The surface that the binder covers on this target, a bacterial DUF4440 domain-containing protein, takes in a helix, a short stretch of strand and the loops around them, and is rich in charged side chains of both signs. The binder is a nanobody, numbered sequentially along its chain rather than by an antibody scheme. All structures and binding effects here are model predictions, and experiments might show otherwise.

Target sequence: MSAPEPQDIEREPDRSTARELREVLEDLRRREPIFHRREWGVTHEDFLALTAPDFWEVGASGRRYSRDYVWSALERRYAQDADDPWETSDFQVRATGSSTYLLTYTLTQGDRVTRRLSVWKRRENRWSVLFHQGTPVAAE

Starting nanobody: QVQLVESGGGLVQAGGSLRLSCAASGFTLSRFDIYWYRQAPGKEREWVAAISGPRGRTEYADSVKGRFTISRDNAKNTVYLQMNSLKPEDTAVYYCYVLLRRDYWGQGTQVTVSA

Co-folded model of the target and the binder:
Amino acid sequence: MSAPEPQDIEREPDRSTARELREVLEDLRRREPIFHRREWGVTHEDFLALTAPDFWEVGASGRRYSRDYVWSALERRYAQDADDPWETSDFQVRATGSSTYLLTYTLTQGDRVTRRLSVWKRRENRWSVLFHQGTPVAAE
Amino acid sequence: QVQLVESGGGLVQAGGSLRLSCAASGFTLSRFDIYWYRQAPGKEREWVAAISGPRGRTEYADSVKGRFTISRDNAKNTVYLQMNSLKPEDTAVYYCYVLLRRDYWGQGTQVTVSA
């Protein structure tokens, strides 16, 4: 007969942010959810300043979006004055090389919950996003 | 609407203890990352502690680790900061903070630690 399964390895991880990354976490959480905070700008020039030249993303459906496609979608969204309900939680950041960071968080939009990954690069005090991905939390 | 109200500050001798409370209204506190910050006179506001996630993961600044404990009571929609072994350097206004669609800060509660 097998022993009971250990419960700790079956729990979802709940990772902390290293204390030396506190300032990075504070900077990045104010920028998320990416493209939903109009205070970072709504023009093409703002978008080009915020994104890397080779930026791309994977949507929650699994579809891949080029930088140009993302801008075309954002341009349409920003032209509309539609309500954009969102809440963010569970921020965690880790360094993954020189001035490059993985930021993870949970995004809630009404009943829809997704886990988000953004890859950010810092050059001095300027931030650009290299990659973004959303993964749906499965409904029970 | 969204409101954070701190309480529990006061004057205490070095080595003493205080417990701060942050009562939240207008949102479900347990769904978000909640932070304590402090600001001493003439200094920038600095992070002290955080509680986040469904299991209440806690994080602390080095200057308070081992002396301060953040906790929450989800039924009361309240976060606490238990401060033990207080030092004069802990003298500050303490603020509760949450980032929703915008920043929300409480009004602050003064903690004064006398030598």

The first round introduces F32Y in CDR1 and L99Y in CDR3, and the variant is predicted to bind worse than the start. Both mutations install an aromatic ring bearing a hydroxyl. Neither design settles into a reliable pose, so contacts cannot explain the difference, and the start remains the running best.

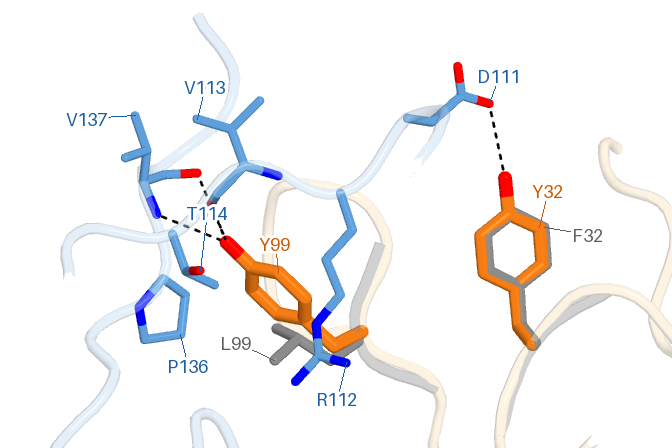
F32Y and L99Y near target residues D111 to T114, with old side chains gray, new ones orange and the target's residues blue. Only one of the repeated predictions is pictured each time, with dashes for its possible hydrogen bonds; the description keeps to bonds found in a majority of the models.

Next come P54S in CDR2 and R102E in CDR3, and predicted affinity goes up. A defined pose appears, with the binder's S54 hydrogen-bonding to the target's D90 through both backbone and side chain, which proline cannot do. The binder's E102 makes no steady contact, though it changes the loop's charge. Either mutation could be responsible, and both enter the running best.

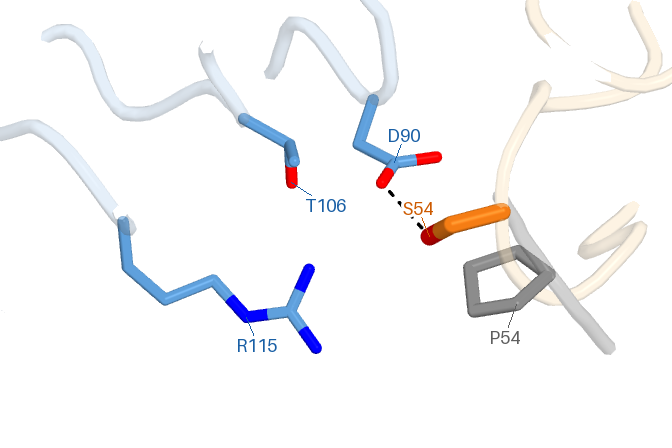
P54S with the target's D90, T106 and R115.

As a result of S54V and L99Y, much of the predicted affinity is lost. Valine lacks the hydroxyl that bonds to the target's D90, while tyrosine is bulkier than the leucine resting against the target's R29 and R30. The pose becomes uncertain. L99Y has now appeared in two setbacks, but never alone.

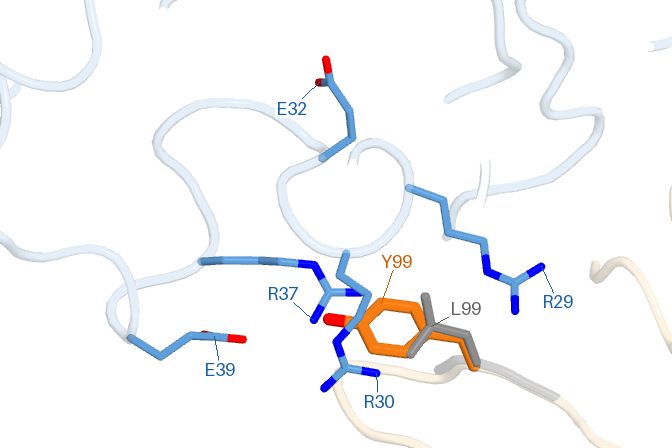
L99Y beside the target's R29, R30 and R37.

With R31T in CDR1, modelled engagement with the target fades sharply. The binder's arginine forms a salt bridge with the target's E87, whereas the threonine variant has no dependable pose. A short, neutral side chain probably lacks the reach and charge suited to this acidic spot.

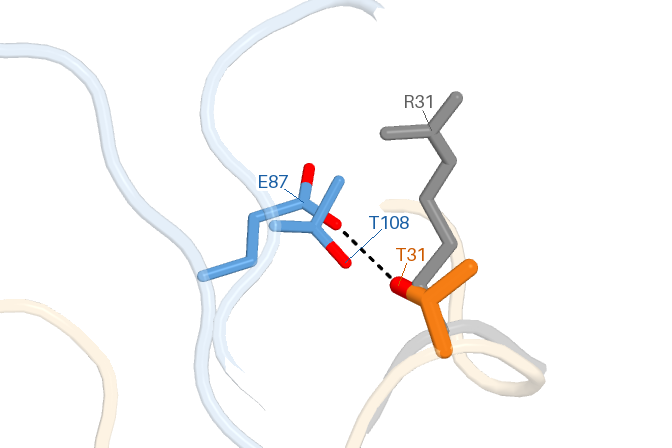
R31T with the target's E87 and T108.

The paired change of D33R in CDR1 and E59I in CDR2 seems to hurt predicted binding badly. The binder's D33 lies against the target's S89 and hydrogen-bonds to the backbone of D90 and F91, despite D90's like charge. The binder's E59 touches the target's S16, bonds to the backbone of T17 and forms a salt bridge with R22. Both carboxylates go at once, and no clear pose survives.

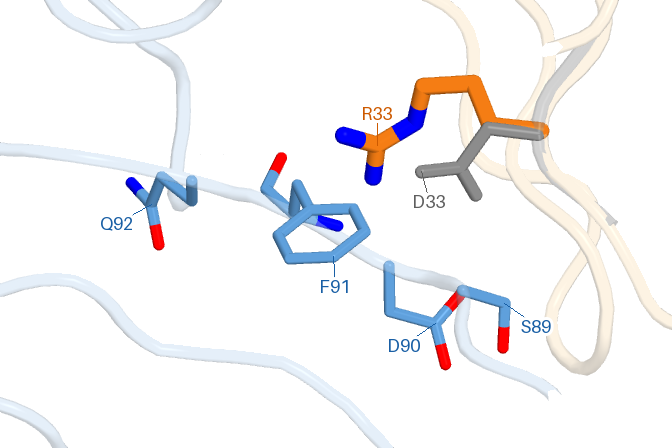
D33R beside the target's S89, D90 and F91.

For the L29V variant, the computed interface binds better. This CDR1 position makes no steady contact as leucine or valine, and the only shift is that the binder's R55 stops leaning on the target's E12. The contacts do not explain the gain, though the smaller side chain may help the loop settle. L29V joins the running best.

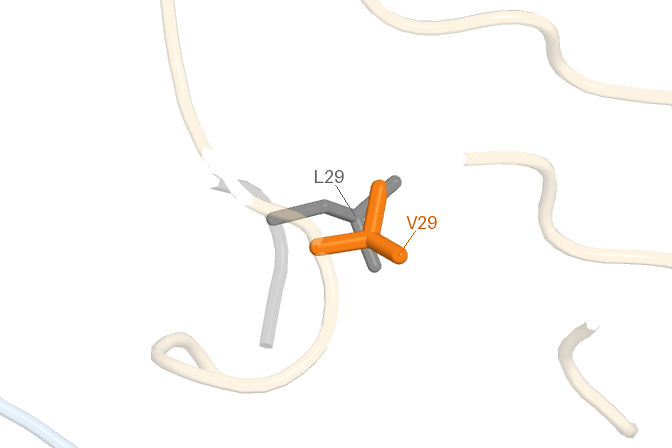
L29V, with no target residue close enough to be drawn.

Predicted affinity for the E59Q variant drops steeply, and its pose is no longer reliable. Glutamine keeps the size of glutamate and can still make hydrogen bonds, but it cannot form the salt bridge with the target's R22. This lone mutation therefore points to the negative charge as what matters.

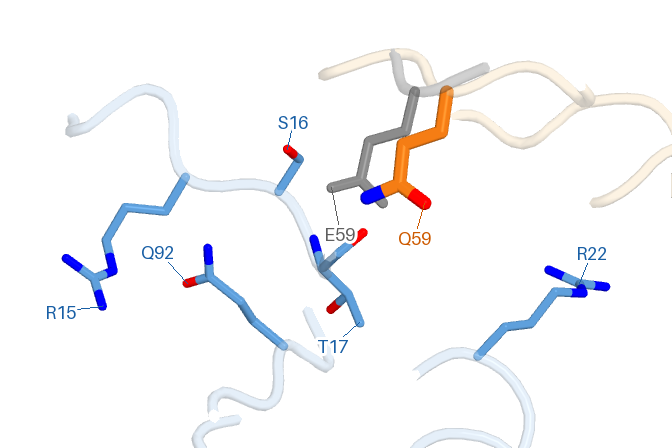
E59Q with the target's S16, T17 and R22.

Through S52M in CDR2, predicted affinity is gained. The binder's serine only grazes the target's D90, while the longer, nonpolar methionine also brushes F91. Nearby, the binder's R55 gives up its salt bridge with the target's D8 and engages E12 through packing and a backbone hydrogen bond, and the binder's R57 comes to rest on the target's D14. The benefit may come from this resettling of CDR2 as much as from methionine itself. S52M is kept.

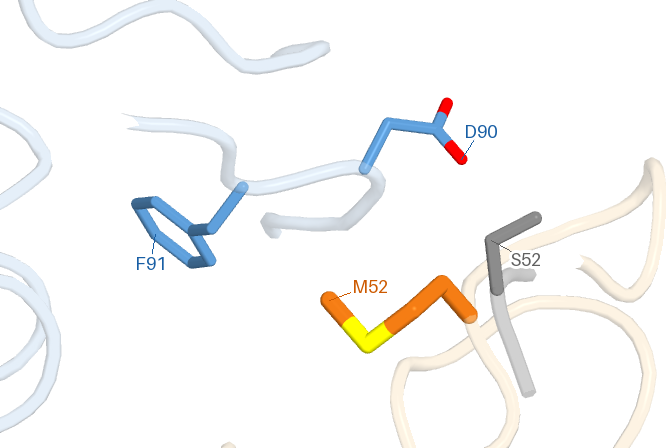
S52M with the target's D90 and F91.

With G53N in CDR2 and R101Y in CDR3, engagement is expected to weaken greatly. The binder's G53 sits just within reach of the target's D90, and its R101 lies against the target's W86 while hydrogen-bonding to R37 and the backbone of D84. The variant has no well-defined pose. Asparagine may constrain CDR2, or tyrosine may fail to match arginine's reach, and this round cannot tell which.

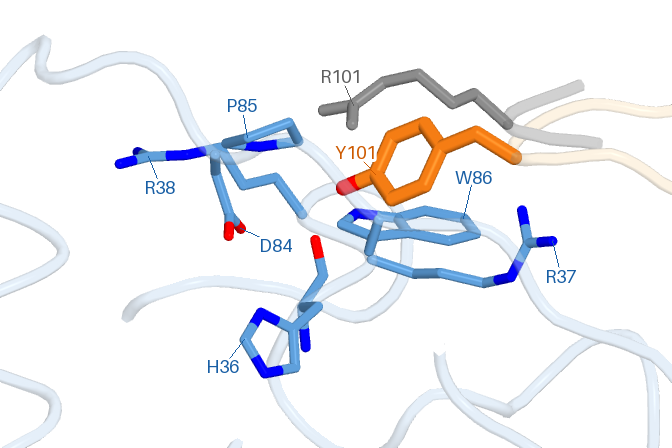
R101Y beside the target's R37, D84 and W86.

The combination of F32L and D103E appears to help predicted binding. In CDR1, phenylalanine's packing on the target's E87 gives way to light leucine contacts with E87, T88 and S89. In CDR3, aspartate's salt bridge with the target's R30 becomes a packing contact from the longer glutamate. Neither exchange obviously explains the improvement, and the two pass into the running best together.

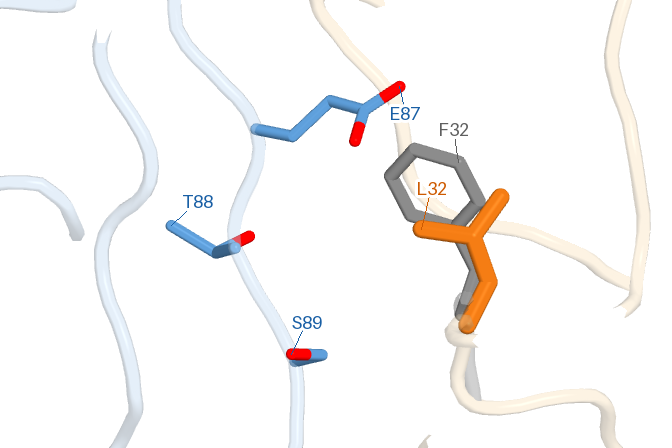
F32L with the target's E87, T88 and S89.

For the variant carrying D33N and R57Y, the modelled interface binds far worse. Asparagine removes the charge from the binder residue that bonds to the backbone of the target's D90 and F91. Tyrosine replaces a CDR2 arginine that lies along the target's D14 to S16, bonding to the backbone and forming a salt bridge with D14. The pose dissolves, and either loss could be the cause.

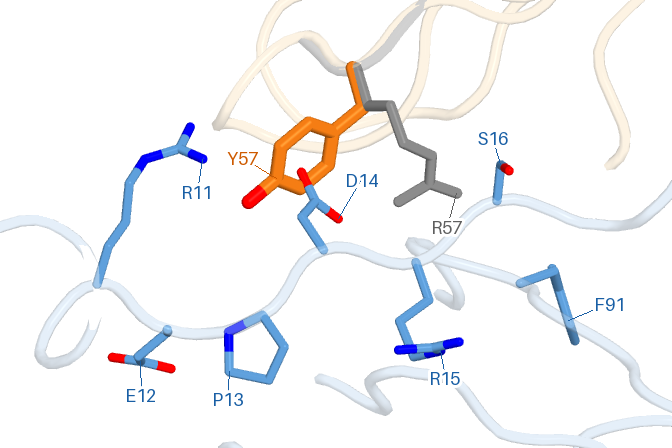
R57Y beside the target's D14, R15 and S16.

Predicted affinity for the G53Q and R55N variant goes down, although a pose is retained. The binder's Q53 adds hydrogen bonds to the target's S89 and D90, and the binder's S54 recovers bonds to D90 that have lapsed in the running best. The binder's N55, however, keeps only a hydrogen bond to the target's D14, where arginine has a salt bridge, packing, and bonds to the backbone of E12 and P13. That loss plausibly outweighs the new contacts, though neither mutation is tested alone.

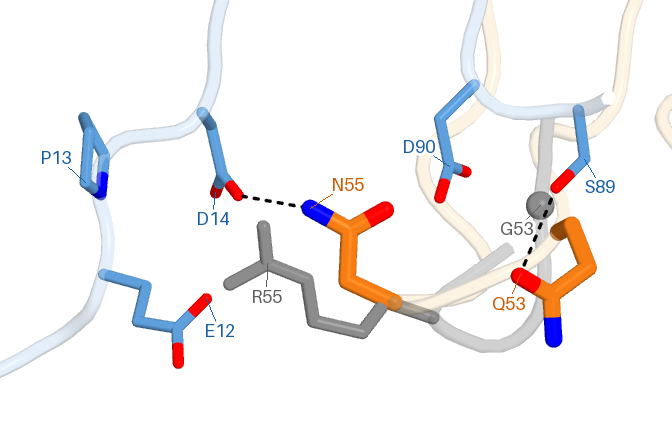
G53Q and R55N with the target's E12, P13, D14, S89 and D90.

Following E59W and L100F, a large share of predicted affinity is lost, along with any trustworthy pose. The binder's L100, in CDR3, bonds to the target's R37 through its backbone, which phenylalanine could in principle also do. Tryptophan removes the charge facing the target's R22, and the earlier E59Q result suggests that this alone could account for the fall.

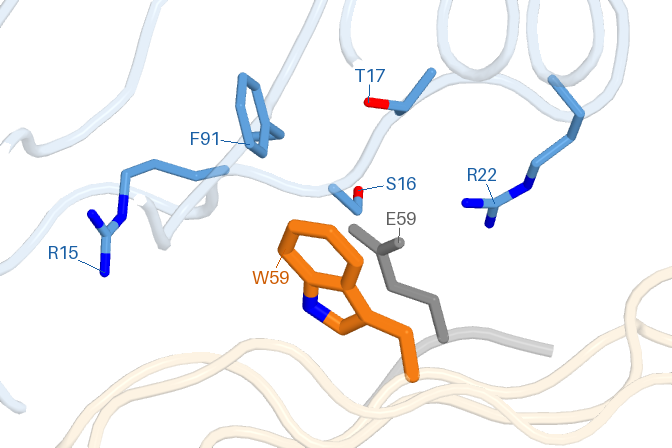
E59W with the target's S16, T17 and R22.

The R31K variant's computed engagement remains about steady. The salt bridge with the target's E87 is replaced by a hydrogen bond from the lysine's backbone to the target's S89. Set beside R31T, this suggests that a long, positive side chain matters more than that particular salt bridge. The running best keeps arginine.

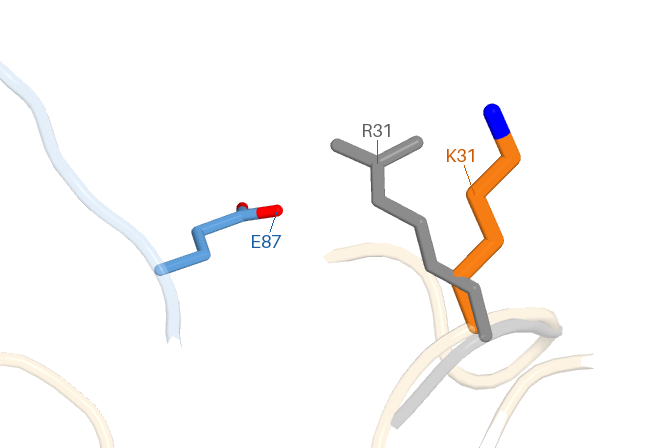
R31K with the target's E87.

The L100R change seems to do little to predicted binding. Arginine preserves the backbone hydrogen bond to the target's R37 and adds a salt bridge with E87. The new pair may earn little because the binder's R31 already serves that glutamate in the running best, which keeps leucine.

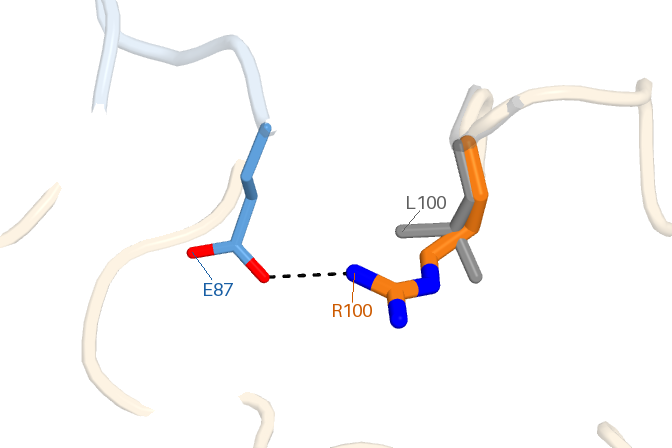
L100R with the target's E87.

The best design overall carries L29V, F32L, S52M, P54S, R102E and D103E. It has a well-defined modelled interface and is predicted to bind far better than the start.

Final nanobody: QVQLVESGGGLVQAGGSLRLSCAASGFTVSRLDIYWYRQAPGKEREWVAAIMGSRGRTEYADSVKGRFTISRDNAKNTVYLQMNSLKPEDTAVYYCYVLLREEYWGQGTQVTVSA

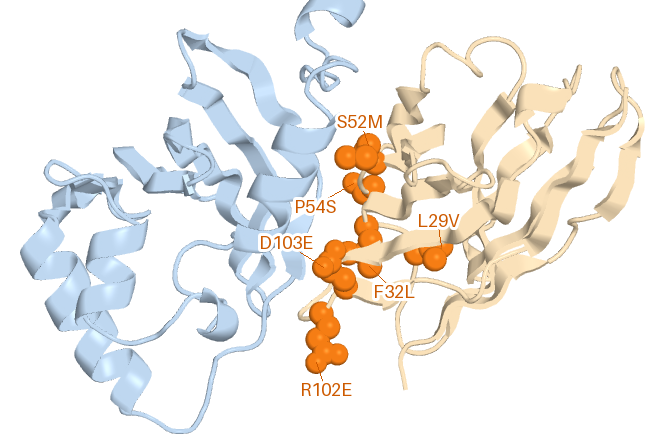
The final complex, with the target pale blue, the binder pale orange and side chains that differ from the start as orange spheres.

The predictions favor a binder that answers this target's charges locally. The clearest preferences are glutamate at binder position 59, facing the target's R22, and arginine or lysine at position 31, near the target's E87. Less directly, they support the binder's R55 and R57 along the target's loop around D14, its D33 against the backbone of D90 and F91, and its R101 on W86. Methionine is favored over serine at binder position 52, beside the target's F91, and valine over leucine at position 29, away from the interface. The binder's Y35, Y37 and Y97 hydrogen-bond to the target's R29, its W47 rests on the target's R22, and its D62 pairs with the target's R19, though none of these is varied.

The predictions discourage neutralizing binder position 59 or placing a short, neutral residue at 31. Aromatic replacements at 57, 99 and 101 warrant caution, although each is tried only alongside another mutation. Extra hydrogen bonds or salt bridges do not by themselves ensure a predicted gain, and the favored designs preserve the existing network of charges while adjusting the residues around it.